The patch of protein at issue here poses a mixed chemical problem. Aromatic and other greasy side chains lie close to acidic and basic ones, so a binder has to cover oily surface without leaving charged groups poorly matched. The target is an IS200-like transposase domain from a candidate division TA06 bacterium, a member of a family of enzymes that move DNA. The binder is a nanobody, a single antibody domain that makes contact mainly through three loops, CDR1, CDR2 and CDR3.

Nothing was tested at the bench: the structures and every effect on binding are a model's predictions. Residues are numbered sequentially along each chain.

Target sequence: MKRPRPPHIYVDNADYFLTMATYEHHSLFDTDEKKWLLKTALDHAVNTSGYFLHGWVILCSHLHVLIRITLGATLPGFVSRITGKSGIELNKLDGKPGRRVWYQYWDRCVRNESDFYVRLNYIHQNCVKHGYVDDMSLYLFSSYREYVERHGQKWVDECFRMYPVVDFAPEEGLE

Starting nanobody: QVQLVESGGGLVQPGRSLRLSCAASGYTLGYRPIAWYRQAPGKQRELVASIFGRGSTNYADSVKGRFTISRDNGKNTVYLQMNSLKPEDTAVYYCNVGVQGYWGQGTQVTVSS

Modelled complex:
């Protein structure tokens, strides 16, 4: 008999990179209205949990967030609030009650400066990586524009220069 | 529970200096991005200075060479040293963390004869 995997252990008051994917990677959030629906569910979950949202991107088939969590045991509940609210509302909009919207999520503790900024930059570049736009500033459904507004373009450019984006392992829900 | 508290504002004459502080509690600032903003009456809030990583900084053109942002991780506090203050620096100054982070209450800086 093979040994079971250890229980998932969360680190309290830490930064996490979270990926959530739609069932079979279907492009279910394929309109602006649907992406705003998901953003609203994300914002509600952040506000209810007391987490900080450091970065986000919403694509048709998945979402990435960089968050600071409070109590690690609350992360599954945070995800459930997003999937529950967005799944019900999306199916209502599409007239498809009972449709499976979400597959699962992956999370990774971010433990150092380099990892934090590489993942933030990955989030912001994700819309270009997946061919949605040629320039990150053209995509409405990411935190990129907010960082340019809050910190300036020079800051953003320097961040990308210092922390170049890398590809992550598939088990984190990345391509 | 995360709180950001700005302090160090006041009324000063042109050419003088002030040091603003932004103390965070319930959240470790560390290497994470943080910025100072200001809002003058009737104007939109604007970026003043930001810091991230190992101390990489960015400044609005209007404050370059006069203002310095710095961070003391031992005190979980970010500072804005404001030298050679001008009447156009009059505003409420705020610090902010993260995209969905908290805005503090702000601290008033008034530069006037």
């Amino acid at each position: 008999m093979k040994r079971p995997r250890p229980p998932h252990i969360y680190v309290d008051n830490a930064d996490y990179f979270l990926t959530m994917a739609t069932y079979e990677h279907h492009s279910l959030f394929d309109t602006d209205e649907k992406k705003w629906l998901l953003k609203t569910a994300l914002d509600h979950a952040v506000n209810t949990s007391g987490y900080f949202l450091h970065g986000w991107v919403i694509l048709c088939s998945h979402l990435h967030v960089l968050i600071r969590i409070t109590l690690g045991a609350t992360l599954p509940g945070f995800v459930s609030r997003i999937t529950g609210k967005s799944g019900i509302e999306l199916n209502k909009l599409d007239g498809k009650p009972g449709r499976r919207v979400w597959y699962q999520y992956w999370d990774r503790c971010v433990r150092n400066e380099s990892d934090f900024y590489v993942r933030l930059n990955y989030i912001h570049q994700n819309c270009v990586k997946h061919g949605y736009v040629d320039d990150m500033s053209l995509y409405l459904f990411s935190s990129y524009r907010e960082y340019v507004e809050r910190h300036g373009q020079k800051w953003v450019d320097e961040c990308f220069r210092m922390y170049p984006v890398v590809d992550f392992a598939p088990e984190e829900g990345l391509e | 529970q995360v709180q950001l508290v700005e302090s160090g504002g006041g009324l000063v004459q042109p050419g003088r200096s002030l040091r603003l502080s932004c103390a965070a509690s319930g959240y470790t600032l560390g290497y994470r991005p943080i910025a100072w903003y200001r809002q003058a009456p009737g104007k939109q809030r604007e970026l003043v200075a930001s810091i991230f990583g190992r101390g990489s900084t960015n400044y609005a053109d209007s404050v370059k060479g006069r203002f310095t942002i710095s961070r003391d991780n031992g005190k979980n506090t970010v500072y804005l040293q404001m030298n050679s203050l001008k009447p156009e620096d009059t505003a409420v100054y705020y610090c902010n963390v993260g995209v969905q982070g908290y805005w503090g209450q702000g601290t008033q800086v008034t530069v006037s004869s």

In the starting model, CDR1 and CDR2 lay against target helices carrying Phe116, Tyr117, Trp155 and Glu158, while CDR3 ran near the target's Leu53, Tyr147 and Arg150. Each candidate below changed the running best at one or two positions.

## P33Y with F52L

This candidate combined a CDR1 mutation, P33Y, with a CDR2 mutation, F52L, and was predicted to be strongly deleterious. The running best stayed as it was. Binder Pro33 had packed against the target's Phe116, Tyr117, Tyr147 and Trp155. Binder Phe52 had covered a neighboring stretch: Tyr117, Trp155, Glu158, Cys159, Met162 and Tyr163. The model placed neither new side chain reliably, so there are no new contacts to compare, and the pair alone cannot show which mutation did the harm.

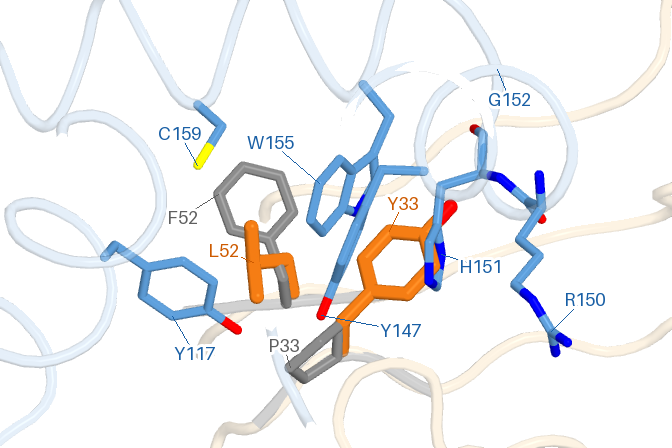
P33Y and F52L laid onto the earlier design's pose, with old side chains in gray, new ones in orange and target residues including Tyr117, Tyr147 and Trp155 in blue. Here and below, any dashes link polar atoms that lie close in one sampled model; only those that persist from model to model count as bonds in the text.

## P33Y alone

Here P33Y stood by itself, and the candidate again came out far behind in the prediction, so it was not carried forward. That isolates one point: tyrosine at position 33 was enough to cause a large predicted loss. Proline is compact, and its spot was already lined by the target's aromatic residues. A likely reason is that the much larger tyrosine did not fit there, although the model gave no trustworthy placement that would confirm it.

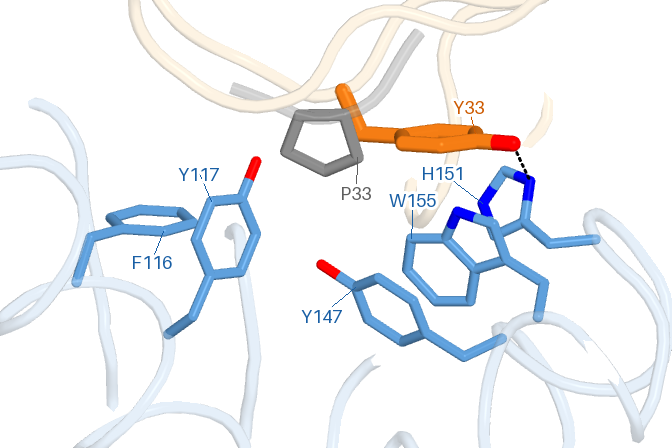
P33Y in CDR1, shown with target residues Phe116, Tyr117, Tyr147, His151 and Trp155.

## R54K with V97G

The mutations were R54K in CDR2 and V97G in CDR3. Together they were predicted to impair binding, plainly but not drastically, and the running best was kept. Arg54 had made a hydrogen bond to target Glu113 through its backbone, not its charged side chain; Lys54 only grazed that residue. Val97 had packed on the target's Phe52, and glycine, with no side chain to offer, nearly gave up that contact. Nearby, binder Gln100 gained a backbone hydrogen bond to Arg150 but lost its packing on Leu53. The loss may reflect the weaker contacts at both sites, but the two cannot be separated.

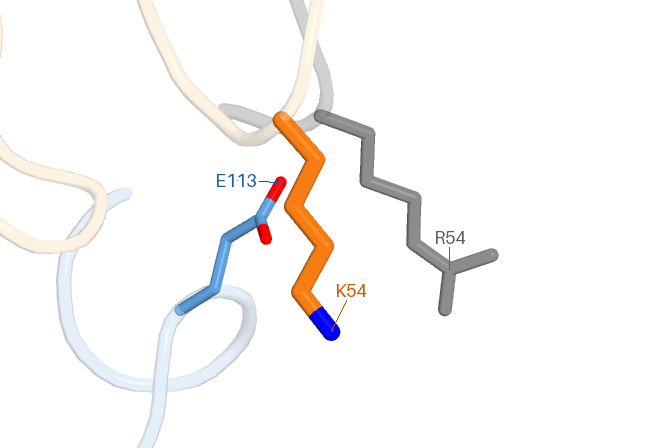
R54K in CDR2, shown beside target residue Glu113.

## G98A

This single CDR3 mutation, G98A, adds just one methyl group, and it was predicted to be strongly deleterious. The running best did not change. Gly98 had made only light contact with the target's Leu53, Tyr147 and Arg150, so little direct packing was at stake. The loop may have had no room for even a small side chain, but the model gave no dependable pose for Ala98, and the contacts do not settle the matter.

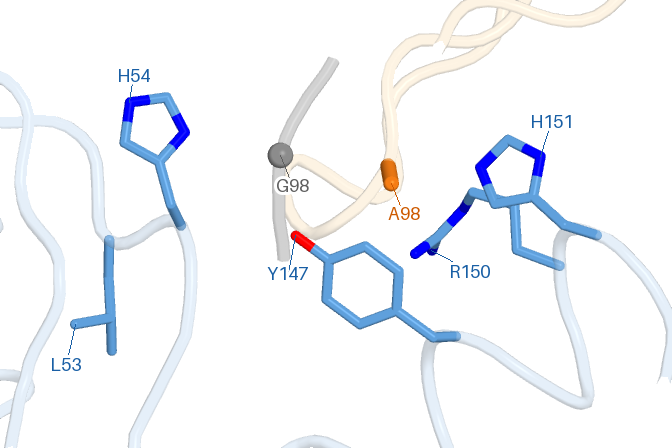
G98A in CDR3, shown with target residues Leu53, His54, Tyr147, Arg150 and His151.

## A35E with F52W

A35E, at the end of CDR1, was paired with F52W in CDR2. The prediction put this candidate far behind, and it was dropped. Ala35 had only brushed the target's Arg150 and His151, whereas Phe52 was deep in contact with the group from Tyr117 to Tyr163. Glutamate brought charge and bulk to a tight position, and tryptophan enlarged an already well-packed side chain. Either could have been the problem; neither was placed with confidence, and no single mutation separates them.

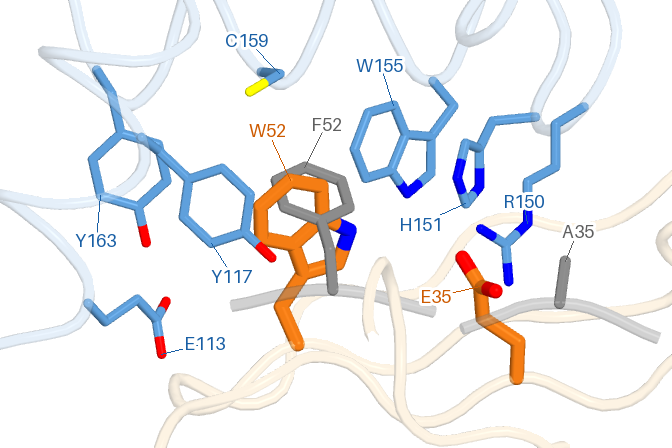
A35E and F52W, shown with target residues including Tyr117, Arg150, His151, Trp155 and Tyr163.

## N96Q

N96Q lengthened a CDR3 side chain by one carbon while keeping its amide group. It was predicted to be neutral, so the running best stayed in place. Asn96 had formed a hydrogen bond to the target's Arg150, and Gln96 formed one too. The shared amide chemistry probably explains why so little changed.

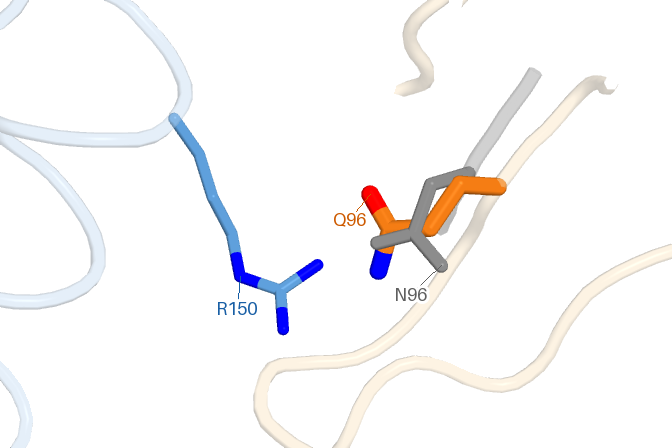
N96Q in CDR3, shown beside target residue Arg150.

## Y31N

Y31N replaced a large aromatic residue in CDR1 with a small polar one, and the predicted effect was strongly deleterious. The candidate was not kept. Tyr31 had been busy: it made a hydrogen bond to the target's Asp15, packed on Asn112, Glu113 and Phe116, and made a backbone hydrogen bond to Tyr117. Asparagine is polar but has no ring with which to cover Phe116, a plausible reason for the loss. The model offered no firm position for the new residue.

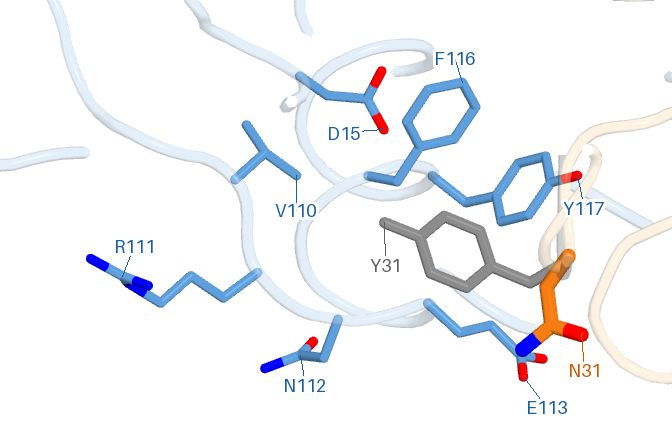
Y31N laid onto the earlier design's pose, shown with target residues including Asp15, Asn112, Glu113, Phe116 and Tyr117.

## R32Y with V99L

R32Y in CDR1 came together with V99L in CDR3. The pair was predicted to improve binding, and it became the running best. Arg32 had formed a salt bridge with the target's Asp15 and packed on His54 and Phe116. Tyr32 kept the packing and exchanged the salt bridge for hydrogen bonds to Asp15 and Arg68. Leu99 still packed on Glu146 and Tyr147 and added His54, though Val99's backbone hydrogen bond to Leu53 was gone. Tyrosine's mix of ring and hydroxyl seems suited to a spot that is both aromatic and charged. Because the mutations arrived as a pair, their shares of the gain are unknown.

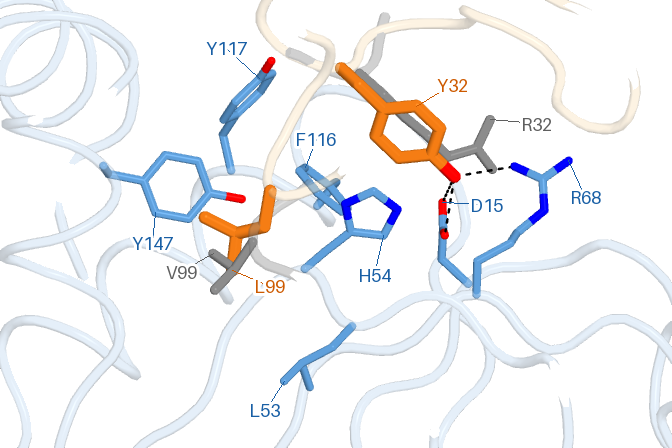
R32Y and V99L, shown with target residues including Asp15, His54, Arg68, Phe116 and Tyr147.

## P33V with L99R

Starting from that new running best, this candidate carried P33V and L99R. It came out far behind in the prediction and was set aside. Pro33 now packed on the target's Tyr117, Tyr147, His151 and Trp155, and Leu99 on His54, Glu146 and Tyr147. Arginine put a positive charge where a greasy side chain had been, which may have cost packing despite Glu146 nearby. Valine could equally be at fault, and neither residue was modelled reliably.

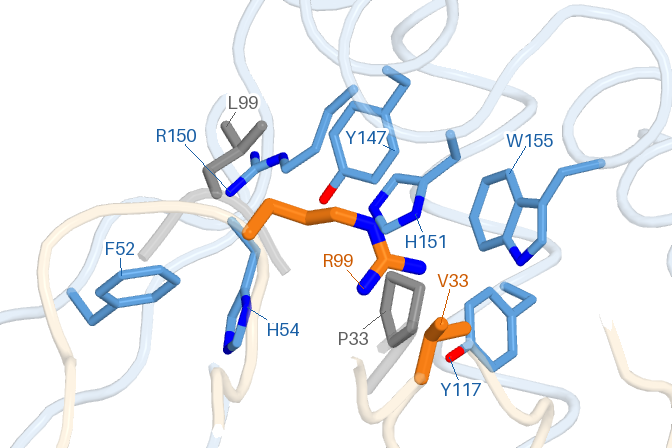
P33V and L99R, shown with target residues including His54, Tyr117, Tyr147, His151 and Trp155.

## F52M

F52M swapped an aromatic ring in CDR2 for a flexible, unbranched side chain. Alone, it was predicted to be beneficial, and it was carried forward. Met52 still packed on the target's Tyr117, Trp155, Glu158, Cys159 and Tyr163, losing only Met162 from the earlier set. Methionine's flexibility may have let it settle better among these residues, but the contact list, which became slightly shorter, does not itself explain the gain.

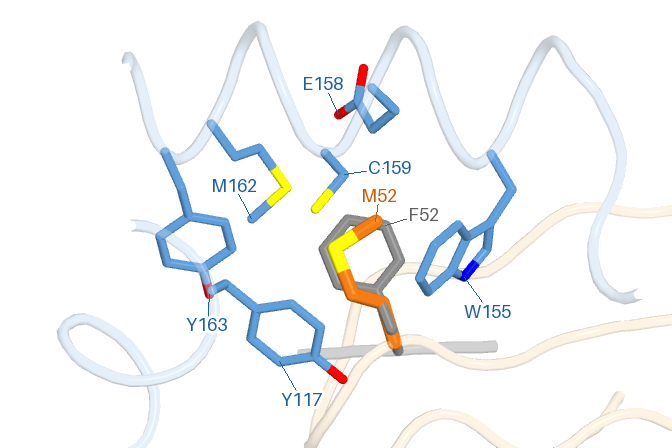
F52M in CDR2, shown with target residues Tyr117, Trp155, Glu158, Cys159, Met162 and Tyr163.

## P33L with L99Y

P33L and L99Y were tried on the design containing Met52. Their combined effect was predicted to be strongly deleterious, so the running best held. Tyr99 actually gained target contacts, packing on Trp56 and Ser143 and making a hydrogen bond to Trp56. Leu33 kept Tyr147, His151 and Trp155 and made a backbone hydrogen bond to Tyr117. Elsewhere, binder Ser50, Met52 and Asn58 each lost a packing contact. The larger side chains may have disturbed their neighbors, but the blame cannot be divided.

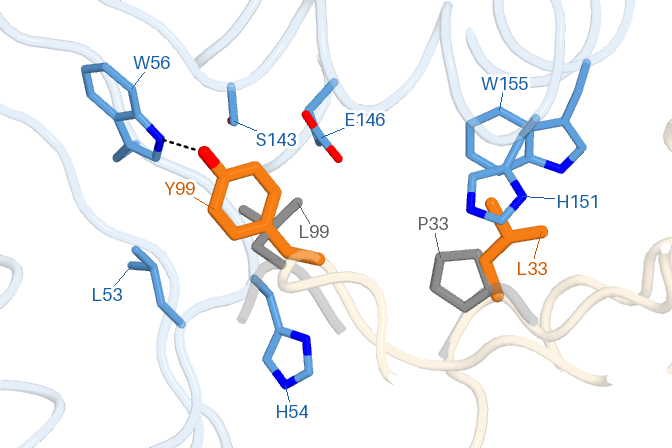
P33L and L99Y, shown with target residues including His54, Trp56, Ser143, His151 and Trp155.

## I34A with N58Y

This candidate joined I34A in CDR1 to N58Y in CDR2. It came out ahead in the prediction and became the running best. Residue 34 barely touched the target's His151 before or after. The visible change was at 58: Asn58 had used its side chain for a hydrogen bond to the backbone of His151 and packed on Trp155, while Tyr58 packed on Lys154, Trp155 and Glu158 and made a hydrogen bond to Glu158. A larger aromatic side chain with a hydroxyl could plausibly serve this mixed surface better. Still, I34A was never tested apart from it, and the hydrogen bond from Asn96 to Arg150 was lost.

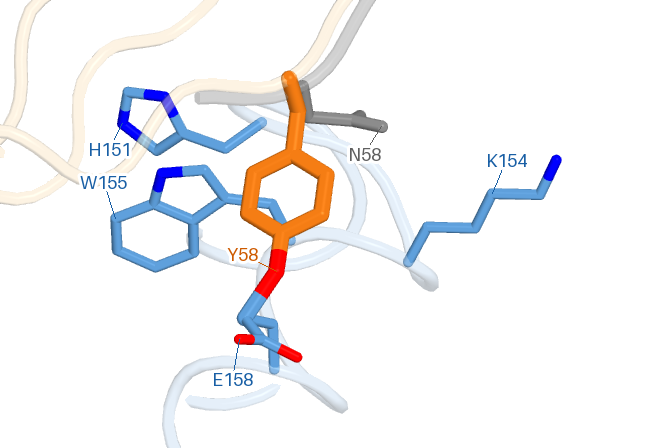
N58Y in CDR2, shown with target residues His151, Lys154, Trp155 and Glu158.

## Y32A with Q100W

Y32A in CDR1 was combined with Q100W in CDR3, and the pair was predicted to impair binding by a plain margin. It was not adopted. Tyr32 had made hydrogen bonds to the target's Asp15 and Arg68 and packed on both, as well as on His54 and Phe116; Ala32 kept only His54. Trp100 gained packing on the target's Phe52 and a backbone hydrogen bond to Arg150, in place of Gln100's hydrogen bond to the backbone of Leu53. Alanine has neither ring nor hydroxyl, which may account for part of the loss, though Q100W could have contributed.

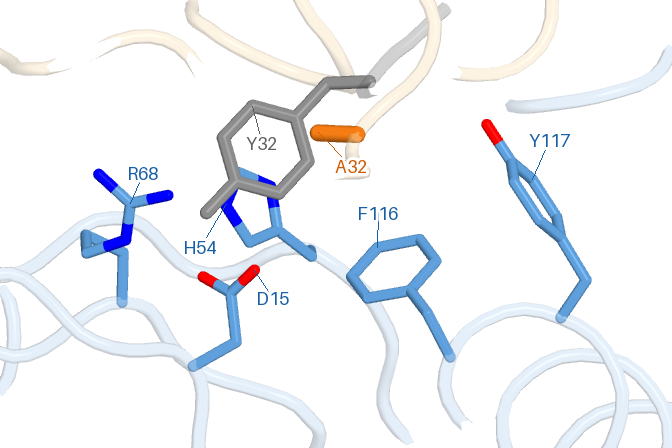
Y32A in CDR1, shown with target residues Asp15, His54, Arg68, Phe116 and Tyr117.

## M52I with L99A

M52I in CDR2 and L99A in CDR3 both kept nonpolar side chains, yet together they were predicted to be strongly deleterious. The running best stood. Ile52 held on to the target's Tyr117, Trp155 and Cys159 and packed on Glu158, but lost Tyr163 and the backbone hydrogen bond to Tyr117. Ala99 retained only His54 and Tyr147, giving up Leu53, Ser143, Glu146 and a backbone hydrogen bond to Arg150. Alanine's small size probably left surface uncovered, but the share due to each mutation is open.

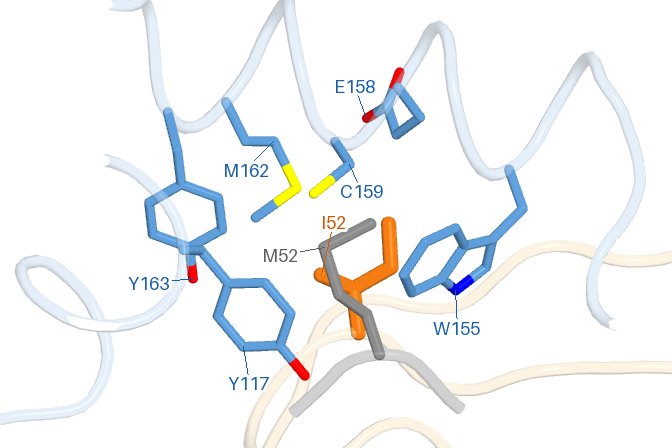
M52I in CDR2, shown with target residues Tyr117, Trp155, Glu158, Cys159, Met162 and Tyr163.

## Y32N with L99F

The mutations here were Y32N in CDR1 and L99F in CDR3, and the candidate fell far behind in the prediction. The running best was retained. Asn32 made a hydrogen bond to the target's His54 and packed on His54 and Phe116, but lost Asp15 and Arg68. Phe99 kept all of Leu99's contacts and added Trp56, so its own contact list gives no reason for a loss. The missing polar partners of Tyr32 are one plausible cause, not a proven one.

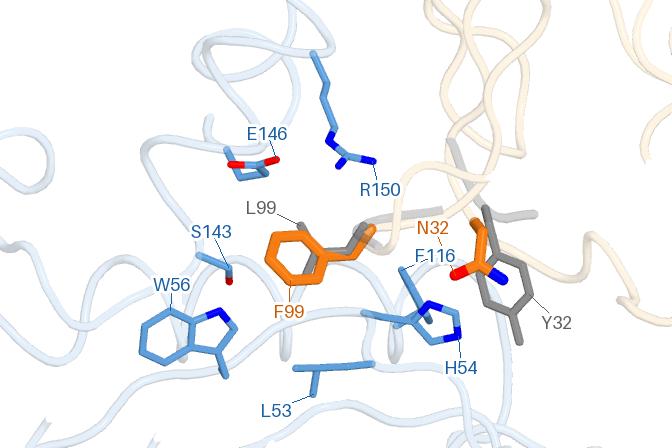
Y32N and L99F, shown with target residues including His54, Trp56, Phe116, Glu146 and Arg150.

## The design that remained

The overall best was the candidate that introduced I34A and N58Y. It also carried R32Y, V99L and F52M, and its predicted binding was far better than that of the starting nanobody, with an interface modelled confidently.

Final nanobody: QVQLVESGGGLVQPGRSLRLSCAASGYTLGYYPAAWYRQAPGKQRELVASIMGRGSTYYADSVKGRFTISRDNGKNTVYLQMNSLKPEDTAVYYCNVGLQGYWGQGTQVTVSS

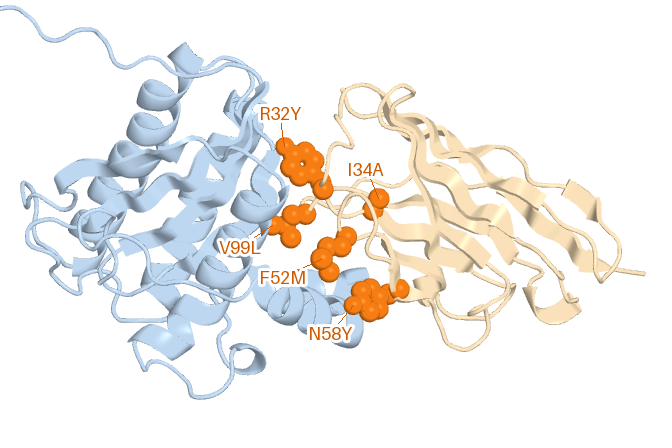
The whole final complex, with the target in pale blue, the nanobody in pale orange and the side chains that differ from the start as orange spheres.

## What this target wants from a binder

The predictions favor aromatic side chains that also carry a hydroxyl where CDR1 meets the target's Asp15, Arg68 and Phe116. Tyr31 is the firmest case, since Y31N alone was strongly deleterious. Tyr32 fits the same pattern, but every mutation there came with a partner. In CDR2, Tyr58 appears to suit Lys154, Trp155 and Glu158, with the same caution.

Next to the target's Tyr117 and Trp155, position 33 favors compact proline. Tyrosine failed there in the prediction by itself, while valine and leucine failed only in pairs. Position 52 wants a nonpolar side chain, and methionine is the one replacement shown to help in isolation; leucine, tryptophan and isoleucine all sat in losing pairs.

In CDR3, leucine at 99 is favored beside His54, Glu146 and Tyr147, although arginine, tyrosine, alanine and phenylalanine were never judged alone. Gly98 is best left without a side chain, whereas position 96 tolerated either amide when tested. The main things to avoid are added bulk at 33 and 98 and the loss of the tyrosine ring at 31.